# Reading an interface: a nanobody against a bacterial cyclase domain protein

The target is an adenylate/guanylate cyclase domain-containing protein from a Deltaproteobacteria bacterium.

Target sequence: MTFREAELVLFTADLAGYARATAHMPPLEVAELLEGWYRELDAVIGRRGGRVVKYMGDGCLATFPTDRCLAAAEAATQLLDHRSATGLEIRVGVRIHLGIVAEGEVEVGADRRYDVFGSAVNDLFRMGGARSVLIIEPVYHRLPEDQRGSWHKHHVPAVYAWAR

Starting nanobody, the binder: QVQLVESGGGLAQAGGSLRLSCAASGRTSGIFVMAWFRQPPGKEREFVAAGSTVLGSTYYADSVKGRFTISRDNAKNTVYLQMNSLKPEDTAVYYCAASRGILPTPGQTYDYWGQGTQVTVSS

Backbone model:
Amino acid sequence: MTFREAELVLFTADLAGYARATAHMPPLEVAELLEGWYRELDAVIGRRGGRVVKYMGDGCLATFPTDRCLAAAEAATQLLDHRSATGLEIRVGVRIHLGIVAEGEVEVGADRRYDVFGSAVNDLFRMGGARSVLIIEPVYHRLPEDQRGSWHKHHVPAVYAWAR
Amino acid sequence: QVQLVESGGGLAQAGGSLRLSCAASGRTSGIFVMAWFRQPPGKEREFVAAGSTVLGSTYYADSVKGRFTISRDNAKNTVYLQMNSLKPEDTAVYYCAASRGILPTPGQTYDYWGQGTQVTVSS
Repeated sequence: MTFREAELVLFTADLAGYARATAHMPPLEVAELLEGWYRELDAVIGRRGGRVVKYMGDGCLATFPTDRCLAAAEAATQLLDHRSATGLEIRVGVRIHLGIVAEGEVEVGADRRYDVFGSAVNDLFRMGGARSVLIIEPVYHRLPEDQRGSWHKHHVPAVYAWAR
Repeated sequence: QVQLVESGGGLAQAGGSLRLSCAASGRTSGIFVMAWFRQPPGKEREFVAAGSTVLGSTYYADSVKGRFTISRDNAKNTVYLQMNSLKPEDTAVYYCAASRGILPTPGQTYDYWGQGTQVTVSS
């Protein structure tokens, strides 16, 4: 199977506070929680032209085409389109990056899985802890000008945070 | 395998209040989101409010924000809708719904539904 290089929007979502919230939950209930979450991630991301690469514990890694930076940002803000009743519970966090990756199907034995590789994937996970949505500066500049006002510079260089 | 039973509907005056209840029974494991929908006379069913126990968060339709409050009593497996400042346009059959997802949003898949309770608000 051949890998190829591509520039992609890289997207990760996770649940801050997940480990603490599930520490005393029966394993079957954790499985039900994660299945529901994964289905929601698949639906929100897929509806906007993204692709979920894989699910990982409390979250996922996904990609969007480079001409869909707005769609990726909208997927992220949709996942947070709700109001915390306590302010101290599990919070959805999203990080969005842009970079060149190798993509293709990894074959190990009989298992074949699409995946993406490269330093850009590592950079996505190094964007800092997401309290809501973080986007890398190149993604911010690809947003329509009239929508950039909802994003503020983050203390991590070259990163922007969703204001709401 | 999950049964939802609404109660607390009835007649109210405009400006008044009502509190709806929805008791869940059966295999309630994995039910993290409970929601209220309503169907006004001659209209399609519409989302009202939802809450998530996992995220500790809520979502309200714009038409009810500031007037309606969703809450939950975990010991009773019961969700409530406190409806204040009622308007004649709040007249509808109110349905309780539940989801195995975690996001308390209108776009969620709601797997379980109650039979509904009538709310009538007179002018």

All structures here are computed models, and every change in binding is a prediction, not a measurement. Residues are numbered sequentially along each chain.

## CDR2 and the tip of CDR3

What happens to affinity for the target when Y59R/T105R is introduced into the binder? Affinity is predicted to fall by a large margin, so the starting design remains the working design. In it, Tyr59 of CDR2 rests against the target's Asp81, and Thr105 of CDR3 only just reaches the same residue. The variant has no reliable modelled position, so its new contacts can't be read. Two positive charges near an acidic residue might look attractive, and the contacts don't explain why they fail here.

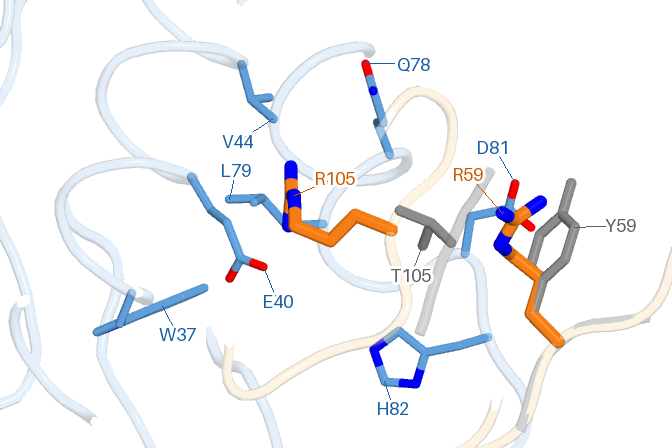
Y59R and T105R laid onto the earlier design's pose, near target residues Asp81, His82 and Gln78, with old side chains gray, new ones orange and the target's blue. Only one of the repeated predictions is pictured each time, with dashes for its possible hydrogen bonds; the text goes by what most predictions agree on, which may be fewer bonds.

With T58D/L103W, does the binder become less sticky toward the target? Yes, much less sticky, according to the prediction, and neither substitution is kept. Thr58 in CDR2 hydrogen-bonds to the backbone of the target's Arg83 through both its own backbone and its side chain. Leu103 in CDR3 lies against Trp37, Glu40 and Leu79, while its backbone hydrogen-bonds to Glu40. The model can't place the variant dependably. One plausible reason is size: Trp is much bulkier than the Leu it replaces.

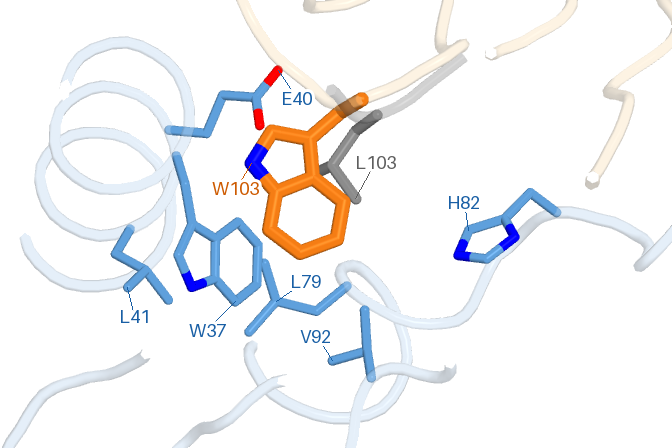
L103W laid onto the earlier design's pose, near target residues Trp37, Glu40 and Leu79.

Is G101D/L103I expected to increase the affinity of the binder for the target? No; a large decrease is expected, and the working design stands. Gly101 in CDR3 sits close to the target's Gly36 and Glu40 but makes little contact. Leu103 is the residue seen above, set against Trp37, Glu40 and Leu79. No dependable pose emerges for the pair. Asp101 would bring a negative charge near Glu40, also negative, so repulsion may contribute.

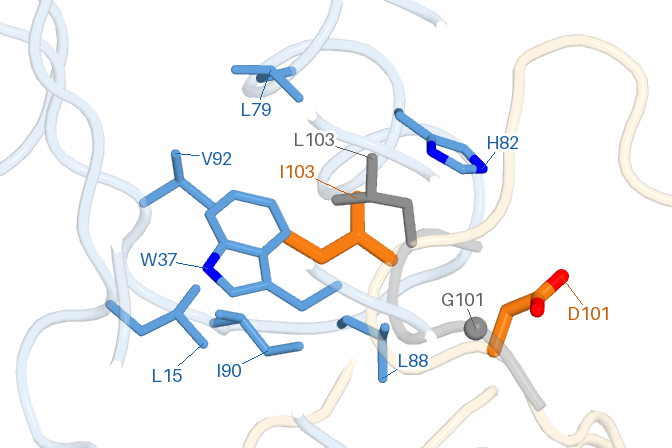
G101D and L103I, near target residues Trp37, Leu79 and His82.

What does S29N/L55R do to the binding of the binder? It impairs binding severely, by prediction, so both positions revert. Ser29 in CDR1 hydrogen-bonds to the target's Glu32. Leu55 in CDR2 nestles against His82, Ile90 and Val92. The variant's placement is too uncertain to show what replaces these contacts. Arg is long and charged, which probably suits the greasy surface of Ile90 and Val92 poorly.

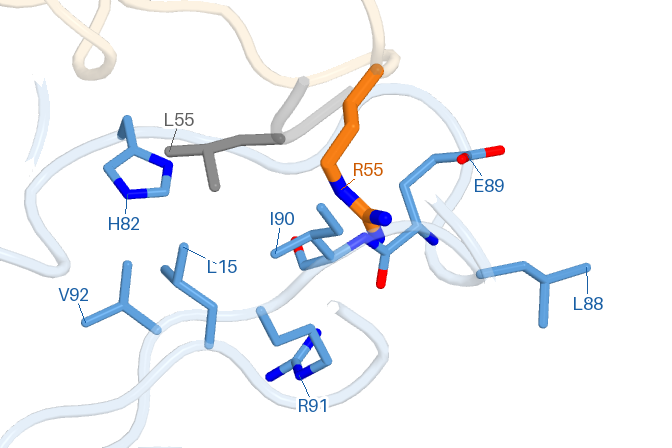
L55R laid onto the earlier design's pose, near target residues His82, Ile90 and Val92.

True or false: the S57R/P104A variant binds the target less tightly than the working design does. True; it is predicted to bind far less tightly, and the working design is unchanged. Both original residues meet the target's His82: Ser57 of CDR2 by a hydrogen bond and close contact, Pro104 of CDR3 by contact alone. The variant's pose is not trustworthy. Arg is far larger than Ser, so crowding beside His82 is a possible cause.

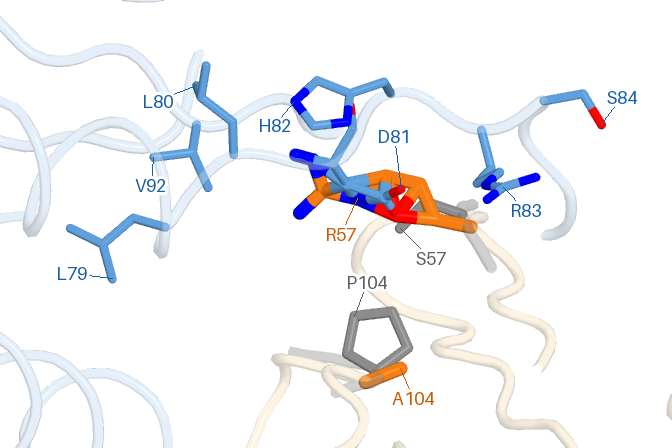
S57R and P104A, near target residues His82, Asp81 and Arg83.

## The far end of CDR3, and CDR1

Does the binder bind the target better with T105I/Q108V? Yes, much better, the prediction says, and this variant becomes the working design. Thr105 had only grazed Asp81, whereas Ile105 settles against the target's Gln78 and His82. Gln108 had hydrogen-bonded to Glu40 and lain against it; Val108 gives up that bond and stays only loosely nearby. Gly107, between them, gains a backbone hydrogen bond to Arg47. The added hydrophobic contact at 105 may outweigh the lost polar one at 108, but the two substitutions arrive together and can't be credited separately.

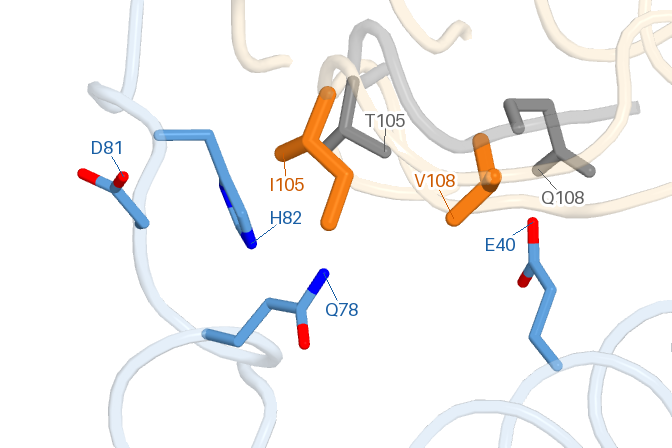
T105I and Q108V, near target residues Gln78, Asp81, His82 and Glu40.

What happens to affinity when F32Y/I102F is introduced into this new working design? Affinity is predicted to fall sharply, and the pair is set aside. Phe32 of CDR1 leans on the target's Glu29 and Leu33. Ile102 of CDR3 contacts Leu15, Leu33 and Trp37, and its backbone hydrogen-bonds to Glu40. The variant can't be positioned with confidence. Both replacements are larger than the originals, so a tight fit around Leu33 may be disturbed.

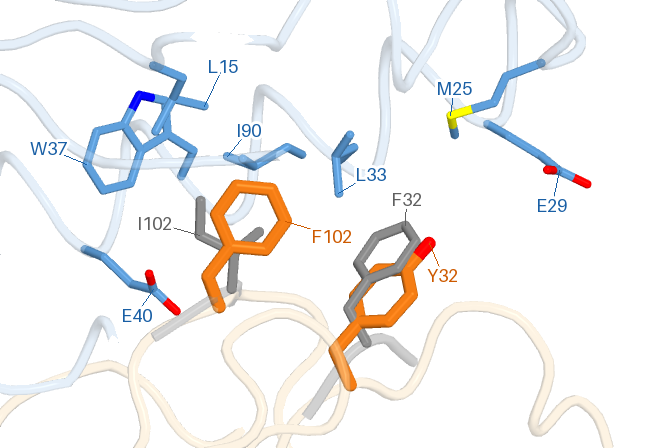
F32Y and I102F, near target residues Leu15, Glu29, Leu33 and Trp37.

With the I105T/V108G variant, does the binder become less sticky toward the target? Yes, far less sticky in the prediction, so Ile105 and Val108 stay. Thr105 still touches His82 and picks up Asp81, but it loses Gln78. Gly108 keeps no lasting contact with the target, where Val108 had at least stayed near Glu40. Both substitutions strip away hydrophobic side chain, which is a likely reason for the loss.

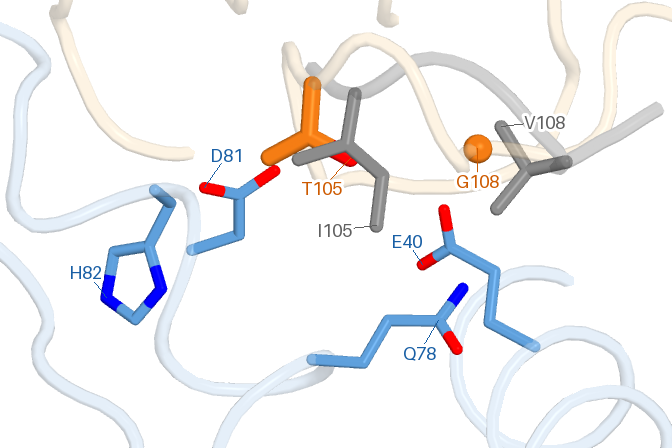
I105T and V108G, near target residues Gln78, Asp81, His82 and Glu40.

Is I105T/V108T expected to increase the affinity of the binder for the target? No; a large decrease is expected, and the working design holds. Thr105 leaves Gln78 and His82 and comes only marginally close to Asp81, while Thr108 stays as loosely placed near Glu40 as Val108 was. Elsewhere, Gly56 gains a backbone pairing with the target's Thr86, but Gly107 loses its backbone hydrogen bond to Arg47. The smaller, more polar Thr105 probably offers too little hydrophobic contact.

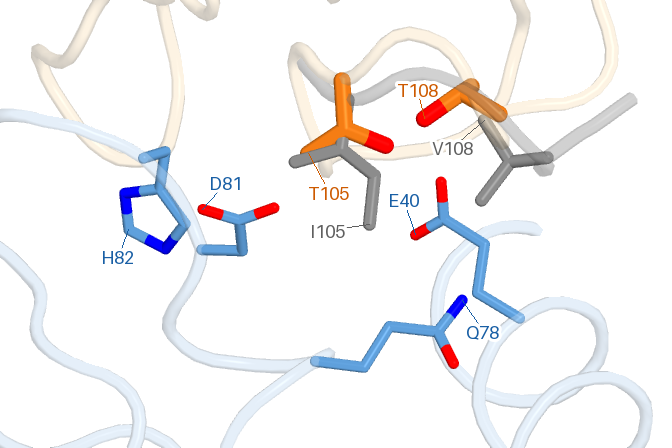
I105T and V108T, near target residues Gln78, Asp81, His82 and Glu40.

## The CDR2 edge and its neighbors

What does T58V/Y59S do to the binding of the binder? It enhances binding, by a plain margin in the prediction, and the variant becomes the working design. Val58 keeps the backbone pairing with Arg83 and adds contact with the target's Ala85. Ser59 keeps Tyr59's contact with His82 but gives up Asp81. Nearby, Gly56 gains a backbone pairing with Thr86, Ser57 reaches Arg83, and Ile105 now touches Asp81. A hydrophobic Val beside Ala85 is sensible chemistry, though the separate contribution of Y59S is unknown.

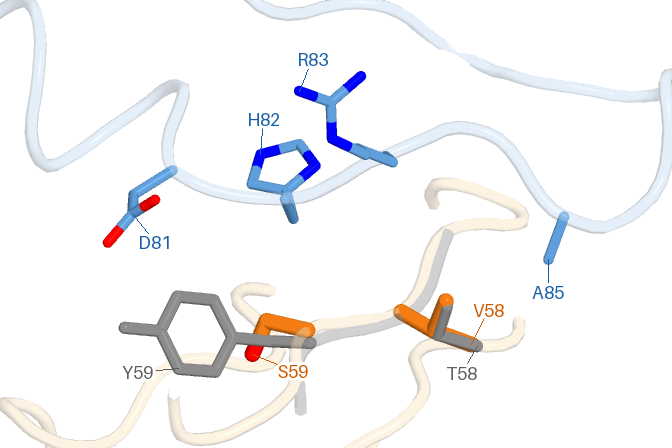
T58V and Y59S, near target residues Asp81, His82, Arg83 and Ala85.

True or false: the S57N/I105F variant binds the target less tightly than the working design does. True; much weaker binding is predicted, and both substitutions are dropped. Asn57 loses Ser57's hydrogen bond to His82 and its contacts with His82 and Arg83, touching Leu88 instead. Phe105 trades Gln78 for Leu79 and Leu80 while keeping Asp81. Leu55 also loses Val92, and Gly56 loses its backbone pairings with Ala85 and Thr86. The bulkier side chains may be shifting CDR2 away from its partners.

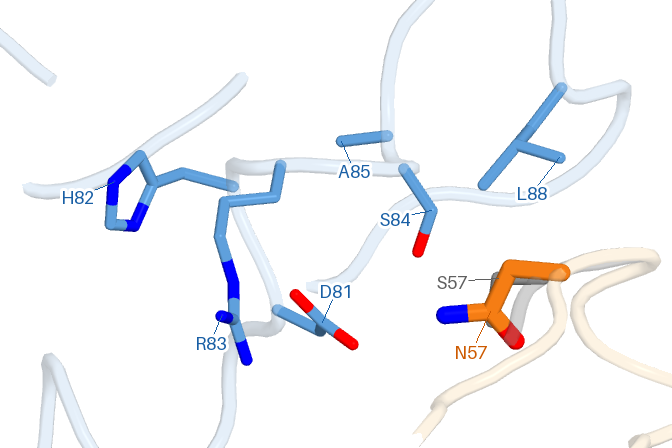
S57N, near target residues His82, Arg83, Ala85 and Leu88.

Does the binder bind the target better with L55I/G56L? No, far worse, the model predicts, so the working design remains. Ile55 still meets Ile90 but loses Val92. Leu56 keeps the backbone pairing with Ala85 and loses the one with Thr86. Gly56 had no side chain to accommodate, so the bulk of Leu may be what interferes.

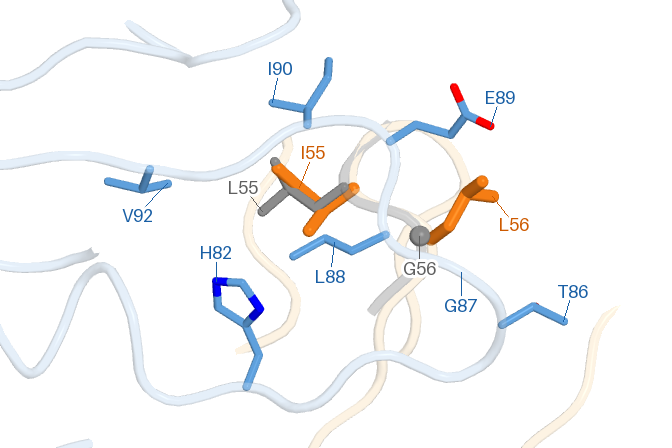
L55I and G56L, near target residues Thr86, Ile90 and Val92.

What happens to affinity for the target when L55Y/R100H is introduced? A large drop in affinity is predicted, and the variant is not carried forward. Leu55 sits against the target's Ile90 and Val92; Arg100 in CDR3 hovers near Glu32 and Gly36 with little contact. The modelled pose is too doubtful to interpret. Tyr is bigger and more polar than Leu, which may make it a poor replacement on that hydrophobic patch.

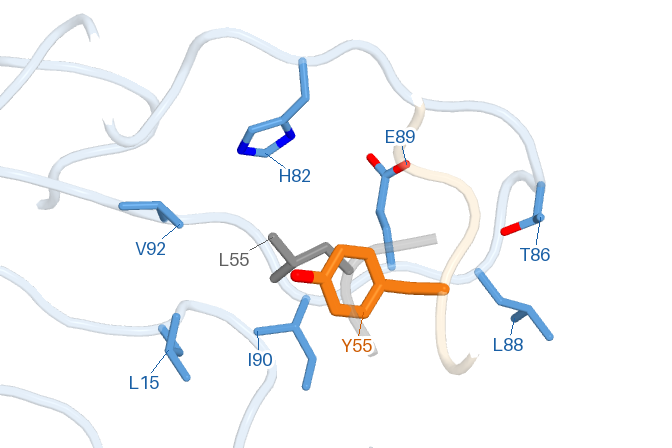
L55Y laid onto the earlier design's pose, near target residues Ile90, Val92 and His82.

## CDR3's hydrophobic contacts beside CDR2

With I102L/I105T, does the binder become less sticky toward the target? Yes, much less sticky, as predicted, so both Ile residues are retained. Leu102 keeps Leu33, Trp37 and the backbone hydrogen bond to Glu40, but misses Leu15. Thr105 keeps Asp81 and loses Gln78, and Phe32 loses contact with Glu32. Leu and Ile are equally greasy but branch differently, so side-chain shape may matter at 102.

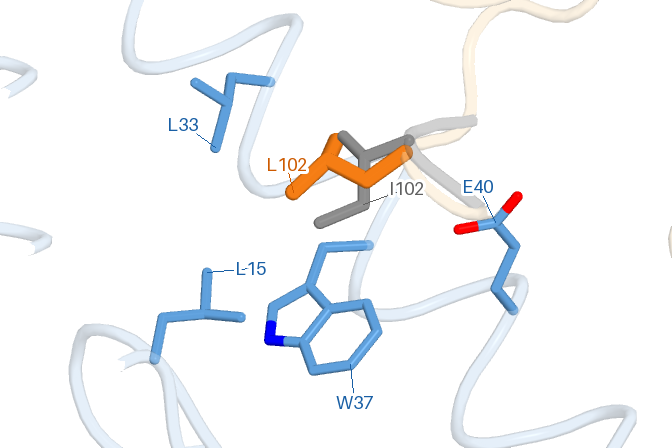
I102L, near target residues Leu15, Leu33, Trp37 and Glu40.

Is S57D/L103K expected to increase the affinity of the binder for the target? No; a large decrease is expected, and neither change is adopted. Ser57 hydrogen-bonds to His82 and touches Arg83, while Leu103 still rests on Trp37, Glu40 and Leu79. The variant yields no pose worth reading in detail. Lys puts a charge where Leu met Trp37 and Leu79, a likely penalty even with Glu40 close by.

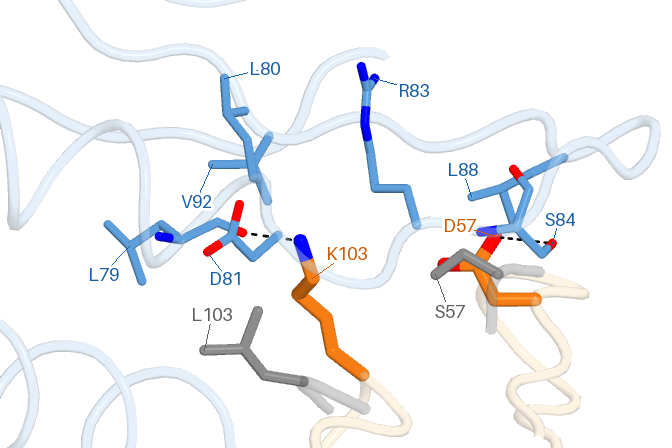
S57D and L103K, near target residues Leu79, Asp81 and Arg83.

What does S57N/S59G do to the binding of the binder? It impairs binding badly, according to the prediction, and the working design is kept. Both Ser residues contact His82, and Ser57 also hydrogen-bonds to it. Where the replacements would sit remains unclear. Gly59 has no side chain to offer His82, which may be part of the problem.

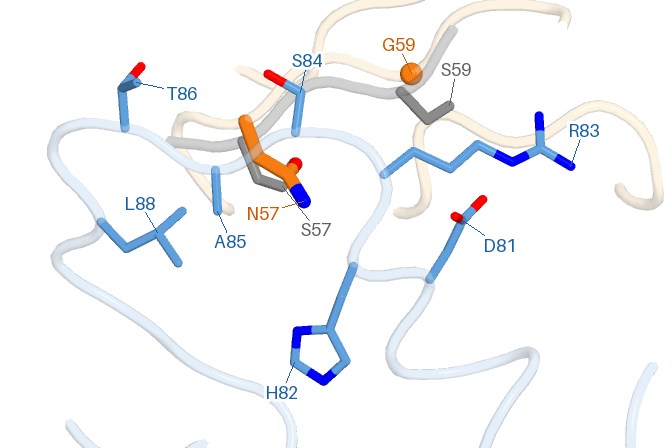
S57N and S59G, near target residues His82, Arg83 and Ala85.

True or false: the V58T/I105T variant binds the target less tightly than the working design does. True; it is predicted to bind less tightly, by a plain rather than a large margin, and the working design survives. Thr58 keeps the backbone pairing with Arg83 but loses Ala85. Thr105 loses Gln78 and only skims Asp81, and Phe32 again loses Glu32. Both substitutions swap a hydrophobic side chain for a more polar one, which fits the weaker contacts.

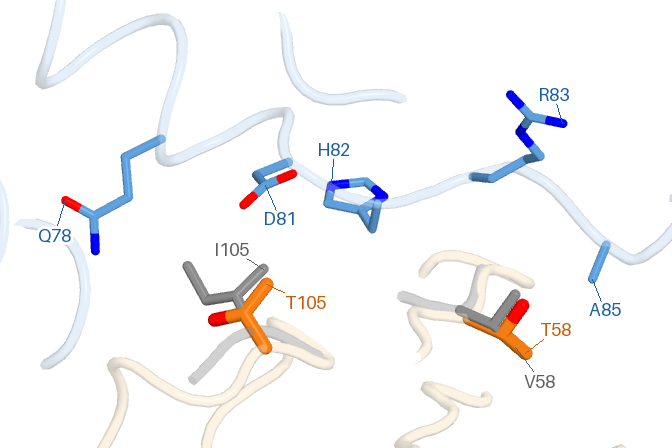
V58T and I105T, near target residues Gln78, Asp81, Arg83 and Ala85.

Does the binder bind the target better with G101S/L103F? No, far worse, by prediction, and the pair is rejected. Gly101 lies near Gly36 and Glu40, and Leu103 fills its usual place against Trp37, Glu40 and Leu79. The model again offers no secure placement. Both new side chains are larger, so crowding against this helical surface is a reasonable suspicion.

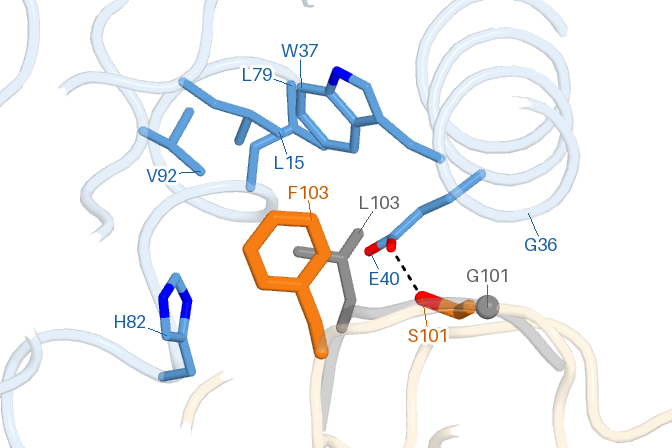
G101S and L103F, near target residues Gly36, Trp37, Glu40 and Leu79.

The best design overall is therefore the one carrying T105I/Q108V and T58V/Y59S, with a large predicted gain over the start.

Final binder sequence: QVQLVESGGGLAQAGGSLRLSCAASGRTSGIFVMAWFRQPPGKEREFVAAGSTVLGSVSYADSVKGRFTISRDNAKNTVYLQMNSLKPEDTAVYYCAASRGILPIPGVTYDYWGQGTQVTVSS

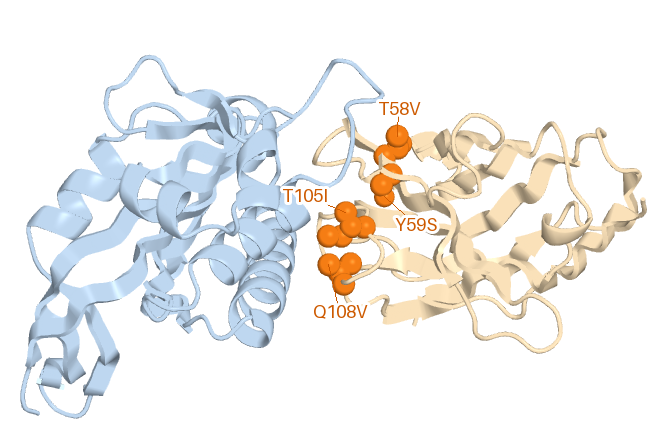
The whole final complex, with the target pale blue, the binder pale orange and the side chains that differ from the start shown as orange spheres.

## What this target wants from a binder

The predictions favor a hydrophobic core from CDR3: Ile102 against the target's Leu15, Leu33 and Trp37, and Leu103 against Trp37, Glu40 and Leu79. Every replacement tried at either position accompanies a large predicted loss, even conservative ones, though always with a second substitution.

At 105, Ile is favored over Thr, Arg and Phe. At 108, Val appears in the best design, while Gly and Thr appear in weaker ones. Neither position was tested alone.

In CDR2, the predictions favor Leu55 on the Ile90 and Val92 patch, a small Gly56 that allows backbone pairing, and Ser57 beside His82. Val58 suits Ala85, and Ser59 is adequate next to His82. CDR1 contributes Phe32 near Leu33.

What to avoid, with the doubt that paired changes leave, is charge or extra bulk at 55, 57 and 103, side chains added at Gly56 or Gly101, and the assumption that a positive charge near Asp81 must help.